Designing a nanobody against Doc toxin

The starting design is a nanobody (VHH) modelled against a largely helical face of the bacterial toxin Doc, the death on curing protein. In CDR1, its I28, I30 and I31 rest on the target's helices. CDR2 meets the target's L91, Y94 and T95, while CDR3 reaches from the target's F86 to the stretch between E99 and P104. The binder's framework residue N77 hydrogen-bonds to the target's N23. All structures and changes in binding here are computed, and none has been measured.

Target sequence: MTVEPRFISWDDALVIHEDSLLNYGGRIGLPHPGHLESALDAPRNLYLYECHEDDDRPAIALLAAAYWVHLALAHAFADGNKRVGFSSAVLFLYTNGYELEIDPDEAYDLGIAVAEREIDRGRLAKRLEPSLTALED

Starting nanobody: QVQLVESGGGLVQAGGSLRLSCAASGFIFIIARLAWYRQAPGKEREWVAAIDFLGGSTKYADSVKGRFTISRDNAKNTVYLQMNSLKPEDTAVYYCYVRFLGRYWGQGTQVTVSA

Co-folded model of the target and the binder:
Amino acid sequence: MTVEPRFISWDDALVIHEDSLLNYGGRIGLPHPGHLESALDAPRNLYLYECHEDDDRPAIALLAAAYWVHLALAHAFADGNKRVGFSSAVLFLYTNGYELEIDPDEAYDLGIAVAEREIDRGRLAKRLEPSLTALED
Amino acid sequence: QVQLVESGGGLVQAGGSLRLSCAASGFIFIIARLAWYRQAPGKEREWVAAIDFLGGSTKYADSVKGRFTISRDNAKNTVYLQMNSLKPEDTAVYYCYVRFLGRYWGQGTQVTVSA
């Protein structure tokens, strides 16, 4: 990647989680804050030490998938972990100049597959990549 | 399924004000980009104002800068367009627009500004 991506912050994740509870219900709480820290660190570490993608599009898709998978599976929050993972991935893409264009029913099915460990980060990234559109402006 | 319902349009005299609302459902509002577009009779639909996700920055078309204000209420899943100092040239159907996993349009609300 030619420019360092803008990463999802702790506060971004909390705002997304609070919104998820307001709109979709669930138990309040962050019983495992260390899990949240680790999940948010994983895409940063992937970018810094493990990602060898030269092209921006495959690299950004891999980092978005890392947010989705790691947050959905971290069990940091009492409820809403799947939605936090998905929403953080979408927010990450938008912040970095990409839009995800995907059928909402397919996005829901992917979220279930992530939660059940039927799709990993690498395979998710390969599914997301063709659905990315560079934002104008 | 995404739903966008505009309200607040109507007839107003030049120099007046209107506030448009767009109530949104069926998507994760706080991570969506929202905008208002308008279409005058016989013209192409044109961008008016946009607001980024969360509570983000705003952008305006030059023709409305300083007169119009876009805002969002994330708790109510609603986006607003405050229109002040209205001119006859602002007469159009105003559309709420959302980008979230795709592109979605509201049905539109008529704004008519009389001299």

Residues are numbered sequentially along each chain, not by an antibody scheme. Every mutation is in the binder, and each variant is made from and compared with the current lead, initially the starting design.

What does R33W do in CDR1, where the arginine only grazes the target's L135?

Result: The variant is predicted to bind more weakly. Tryptophan finds no steady contact, and the binder loses its F53 packing on the target's T95 and its R99 salt bridge to the target's E99. The bulky ring may displace neighbouring loops.

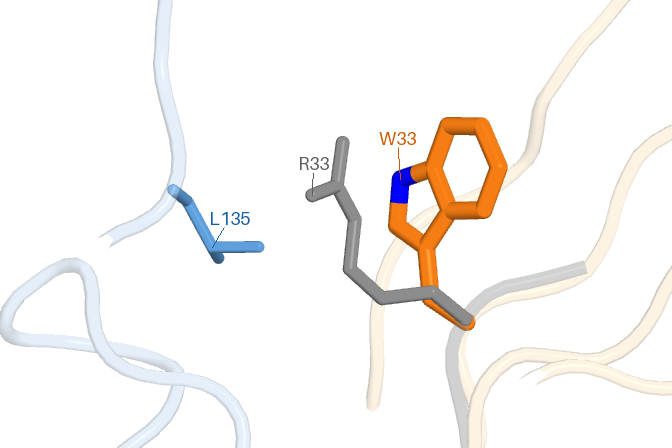
R33W near the target's L135, with the old side chain gray, the new one orange and target residues blue. These views use one predicted model apiece and draw its polar contacts as dashes; the description keeps to bonds found in a majority of the models.

How does R33H, a smaller ring in place of that same arginine, compare?

Result: Predicted binding is greatly reduced, with no reliable placement on the target. Arginine's reach or charge may matter, though its slight contact cannot explain so large a loss.

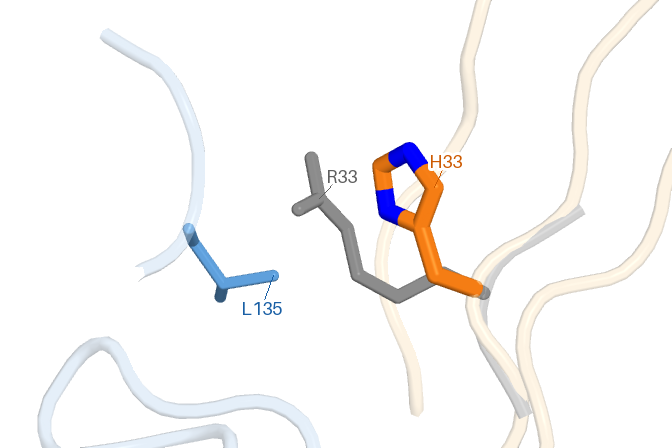
R33H near the target's L135.

In CDR3, the binder's F100 lies against the target's F86. What follows from F100R?

Result: The variant is predicted to bind much more weakly, and its position becomes uncertain. A charged side chain is probably a poor partner for this aromatic surface.

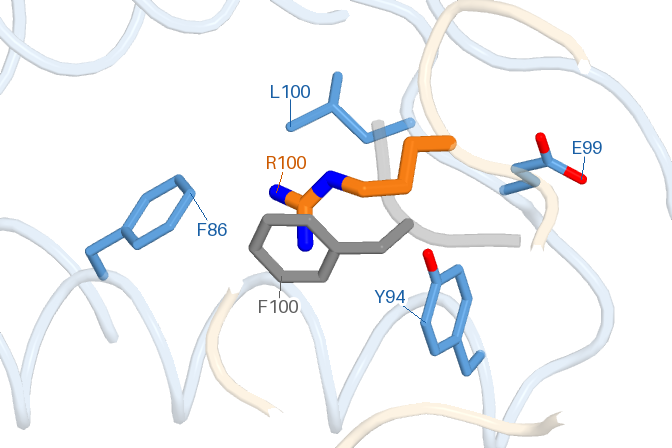
F100R overlaid on the lead's pose, with the target's F86, Y94, E99 and L100.

The binder's L101 nestles among the target's F86, L100, I102 and P104. What about L101F?

Result: Predicted binding falls sharply, and no convincing complex emerges. Phenylalanine is also hydrophobic, so the likely problem is fitting a broad, rigid ring here.

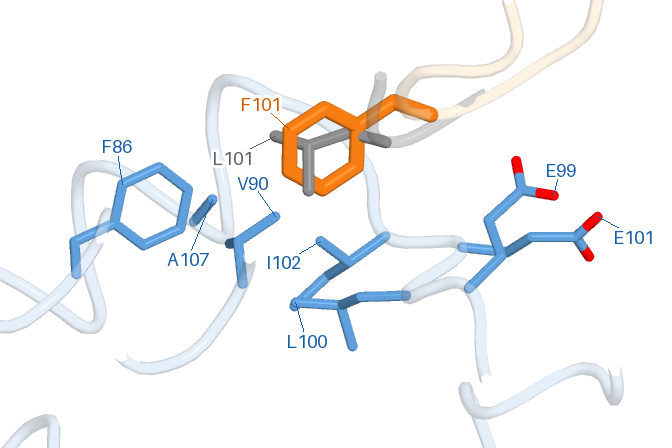
L101F with the target's F86, V90, L100 and I102.

What happens with L54Y, F100W and L101I together? The binder's L54 touches the target's L91, and its F100 and L101 share the patch around the target's F86.

Result: This variant is predicted to bind more tightly and becomes the current lead. Y54 hydrogen-bonds to the target's D12 and rests on V15. W100 covers the target's F86 and P104, with a backbone hydrogen bond to Y94. I101 keeps leucine's contacts and adds the target's V90, plus a backbone-to-backbone hydrogen bond with I102. Fuller packing and new hydrogen bonds plausibly help, but this comparison cannot divide the credit.

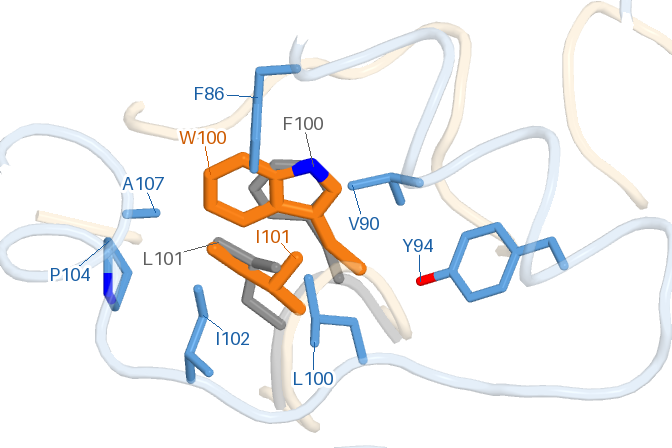
L101I and F100W with the target's F86, V90, Y94, I102 and P104.

How do I31V, R99S and I101P fare together? The binder's I31 touches the target's S87 and V90. Its R99 has a salt bridge to the target's E99 and a backbone hydrogen bond to Y94, and its I101 fills the patch beside the target's I102.

Result: Predicted binding is much reduced, without a dependable pose. Valine is shorter, serine is uncharged, and proline lacks a backbone NH to donate a hydrogen bond. Any of these could contribute.

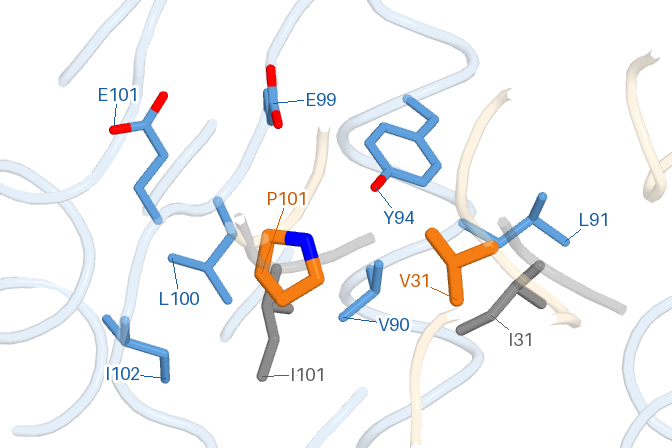
I101P and I31V overlaid on the lead's pose, with the target's V90, L91 and I102.

What about F53Y, Y54H and G102V? The binder's F53 sits on the target's L91, Y94 and T95, its Y54 meets D12 and V15, and its G102 skims the target's E99, L100 and E101.

Result: The combination is predicted to bind far more weakly and cannot be placed with confidence. An added hydroxyl, a shorter ring or a less flexible CDR3 could each be responsible.

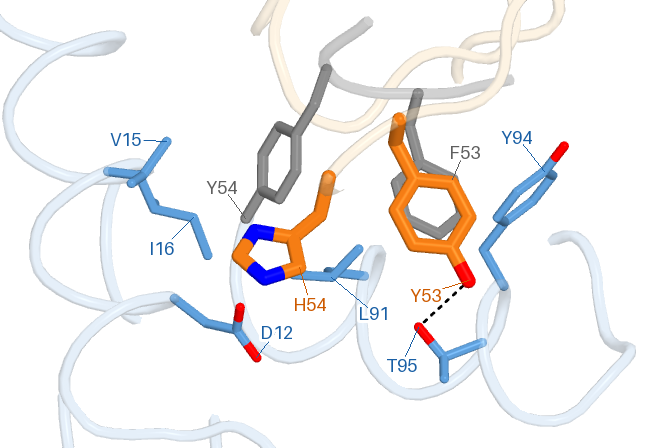
F53Y and Y54H with the target's D12, V15, L91, Y94 and T95.

What does R99S do alone, at the arginine that bonds to the target's E99 and Y94?

Result: Predicted binding is reduced. Serine hydrogen-bonds to the target's E99, which apparently cannot replace the charge pair. The loss is smaller than with I31V and I101P alongside, suggesting that one or both added to it.

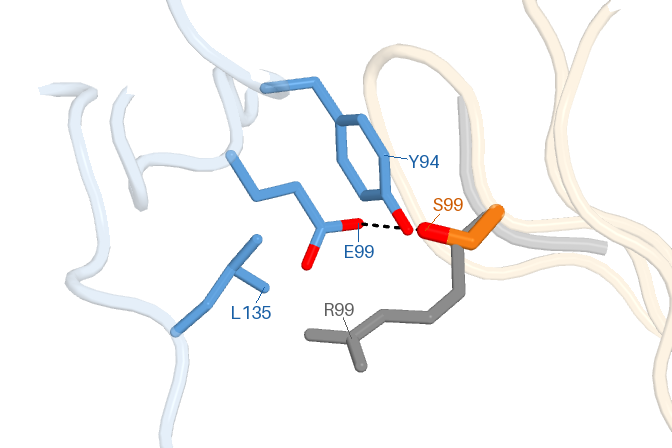
R99S with the target's Y94, E99 and L135.

The binder's F27 in CDR1 only brushes the target's Y24. What comes of F27I?

Result: Predicted binding is improved, and the mutation joins the current lead. Isoleucine brushes the same tyrosine just as lightly, so the contacts do not explain the gain.

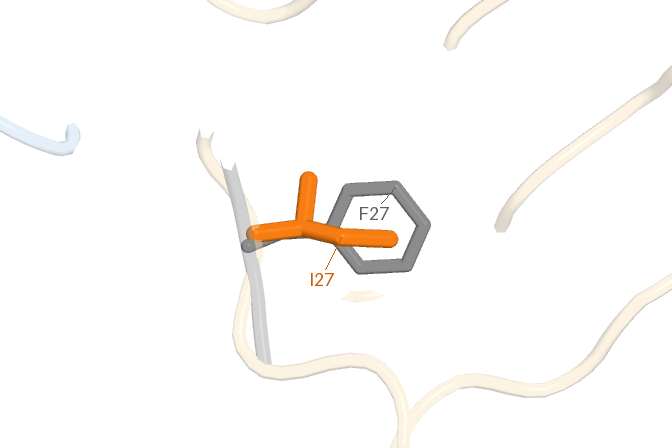
F27I, with no target residue close enough to be drawn.

In this lead, the binder's R33 lies against the target's Y94. How does R33L behave?

Result: The variant is predicted to bind more weakly. Leucine still packs on that tyrosine, and the binder's R99 picks up the target's L135, but its R103 loses a salt bridge to the target's E101. As with the two rings, replacing arginine may unsettle nearby loops.

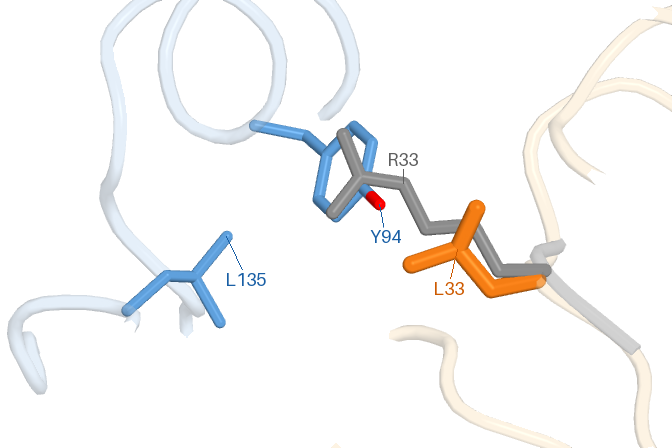
R33L with the target's Y94 and L135.

What is the effect of I30W, where isoleucine rests against the target's D19?

Result: A large drop in binding is predicted, with no settled pose. Tryptophan is probably too big to lie against this helix.

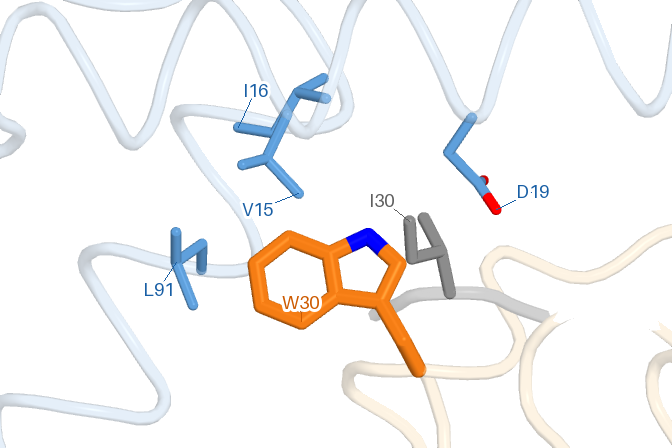
I30W with the target's V15, I16, D19 and L91.

The binder's I28 packs against the target's F86. What does I28T bring?

Result: The variant is predicted to bind more tightly and takes over as the current lead. Threonine only skims the target's D19, F86 and S87, but the binder's I31 now reaches the target's L91, and its R33 hydrogen-bonds to Y94. A smaller side chain may let CDR1 settle better.

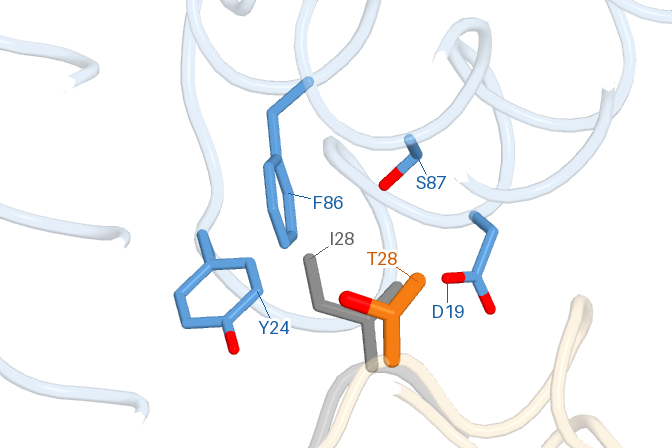
I28T with the target's D19, Y24, F86 and S87.

How do I27K, D52T and Y54L act together? The binder's I27 grazes the target's Y24, its D52 hydrogen-bonds to Y94, and its Y54 engages D12 and V15.

Result: Predicted binding is far weaker, and the placement is unreliable. Changing two hydrogen-bonding residues while adding a charge to CDR1 leaves several possible causes.

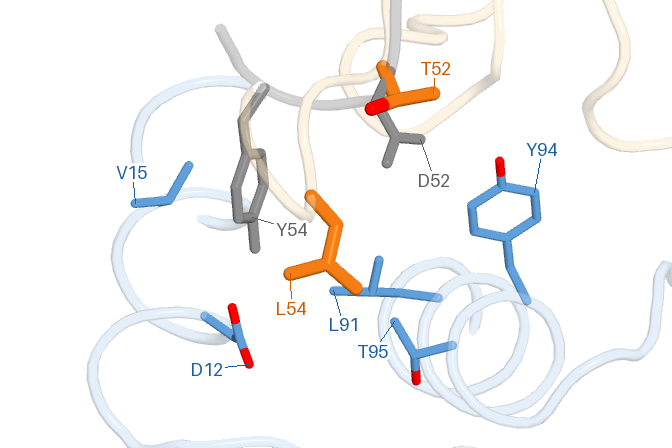
Y54L and D52T overlaid on the lead's pose, with the target's D12, V15 and Y94.

The binder's I30 now touches the target's V15 as well as D19. What happens with I30R?

Result: The variant is predicted to bind much more weakly, again without a trustworthy pose. Although arginine could pair with an aspartate, this result and I30W suggest that the site needs a compact side chain.

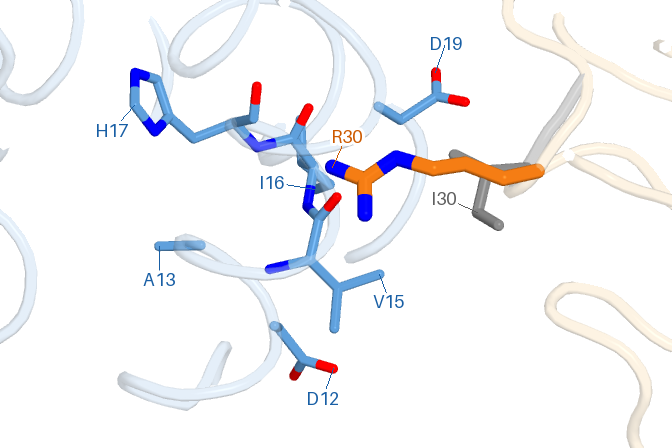
I30R overlaid on the lead's pose, with the target's D12, V15, I16 and D19.

What does D52Y do alone, at the aspartate that hydrogen-bonds to the target's Y94?

Result: Predicted binding is reduced, and the new tyrosine holds no steady contact. The binder's W100 regains a backbone hydrogen bond to the target's Y94, but its R33 loses its bond there and its F53 leaves the target's T95. The ring probably crowds a spot suited to a short polar group.

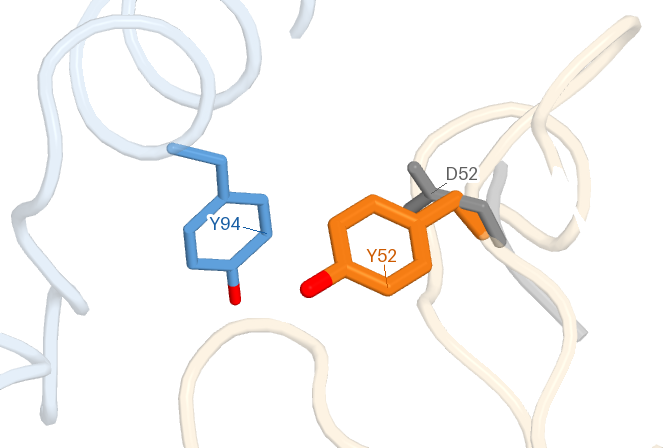
D52Y beside the target's Y94.

The binder's T28 lightly touches the target's D19, F86 and S87. What about the similarly sized T28V?

Result: Predicted binding is essentially unchanged, and the lead keeps threonine. Valine skims the target's D19 and S87, while the binder's R33 loses its hydrogen bond to Y94. Small size seems to matter more here than the hydroxyl or that bond.

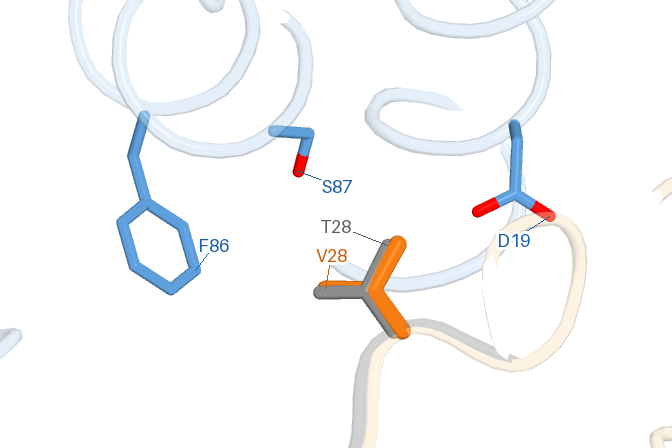
T28V with the target's D19, F86 and S87.

What does Y54L do alone, where tyrosine meets the target's D12 and V15?

Result: The variant is predicted to bind more weakly. Leucine cannot hydrogen-bond to the target's D12 and hardly reaches V15, and the binder's R33 again loses its bond to Y94. This reversal isolates a contribution from tyrosine, probably through its reach and hydroxyl.

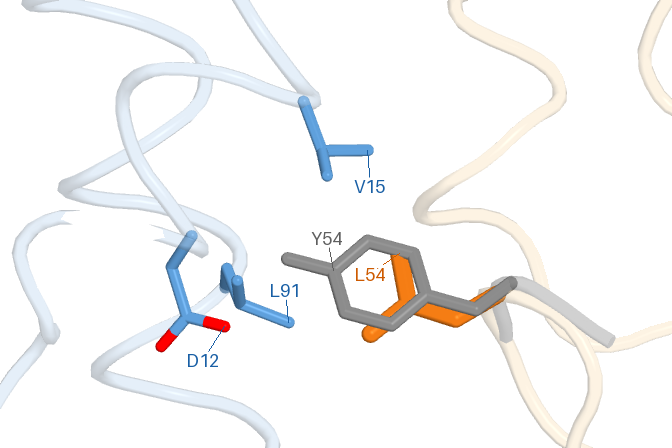
Y54L with the target's D12, V15 and L91.

The best design overall carries F27I, I28T, L54Y, F100W and L101I. It is predicted to bind much more tightly than the starting design, with a confidently modelled interface.

Final nanobody: QVQLVESGGGLVQAGGSLRLSCAASGITFIIARLAWYRQAPGKEREWVAAIDFYGGSTKYADSVKGRFTISRDNAKNTVYLQMNSLKPEDTAVYYCYVRWIGRYWGQGTQVTVSA

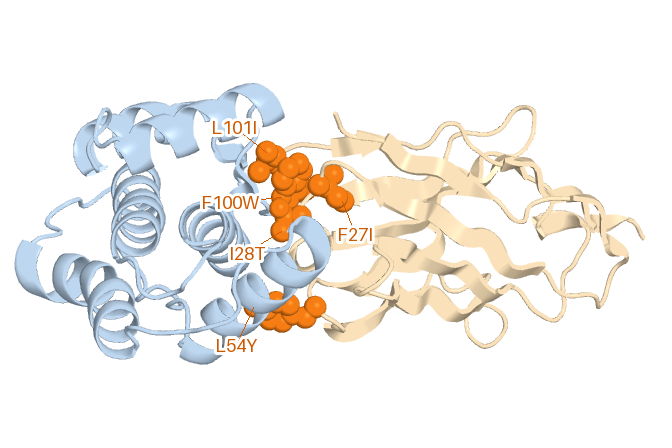
The final complex, with the target pale blue, the binder pale orange and side chains that differ from the start as orange spheres.

Against Doc, the predictions favor a hydrophobic centre with polar contacts around it. The binder's W100 and I101 supply an aromatic ring and a branched aliphatic chain to the target's F86, V90, I102 and P104, though neither mutation was tested alone. The binder's I30, I31 and F53 cover the helices around the target's V15, L91 and Y94.

Around this centre, the predictions favor tyrosine at binder position 54 for the target's D12, and aspartate at 52 and arginine at 33 beside the target's Y94. The binder's R99 and R103 meet the acidic edge formed by the target's E99 and E101, and its N77 keeps its bond to the target's N23. Binder position 28 does best with a small side chain, and isoleucine is preferred to phenylalanine at 27 for unclear reasons. They count against large side chains at binder positions 30 and 52, phenylalanine at 101, arginine at 100, and giving up the arginines at 33 and 99.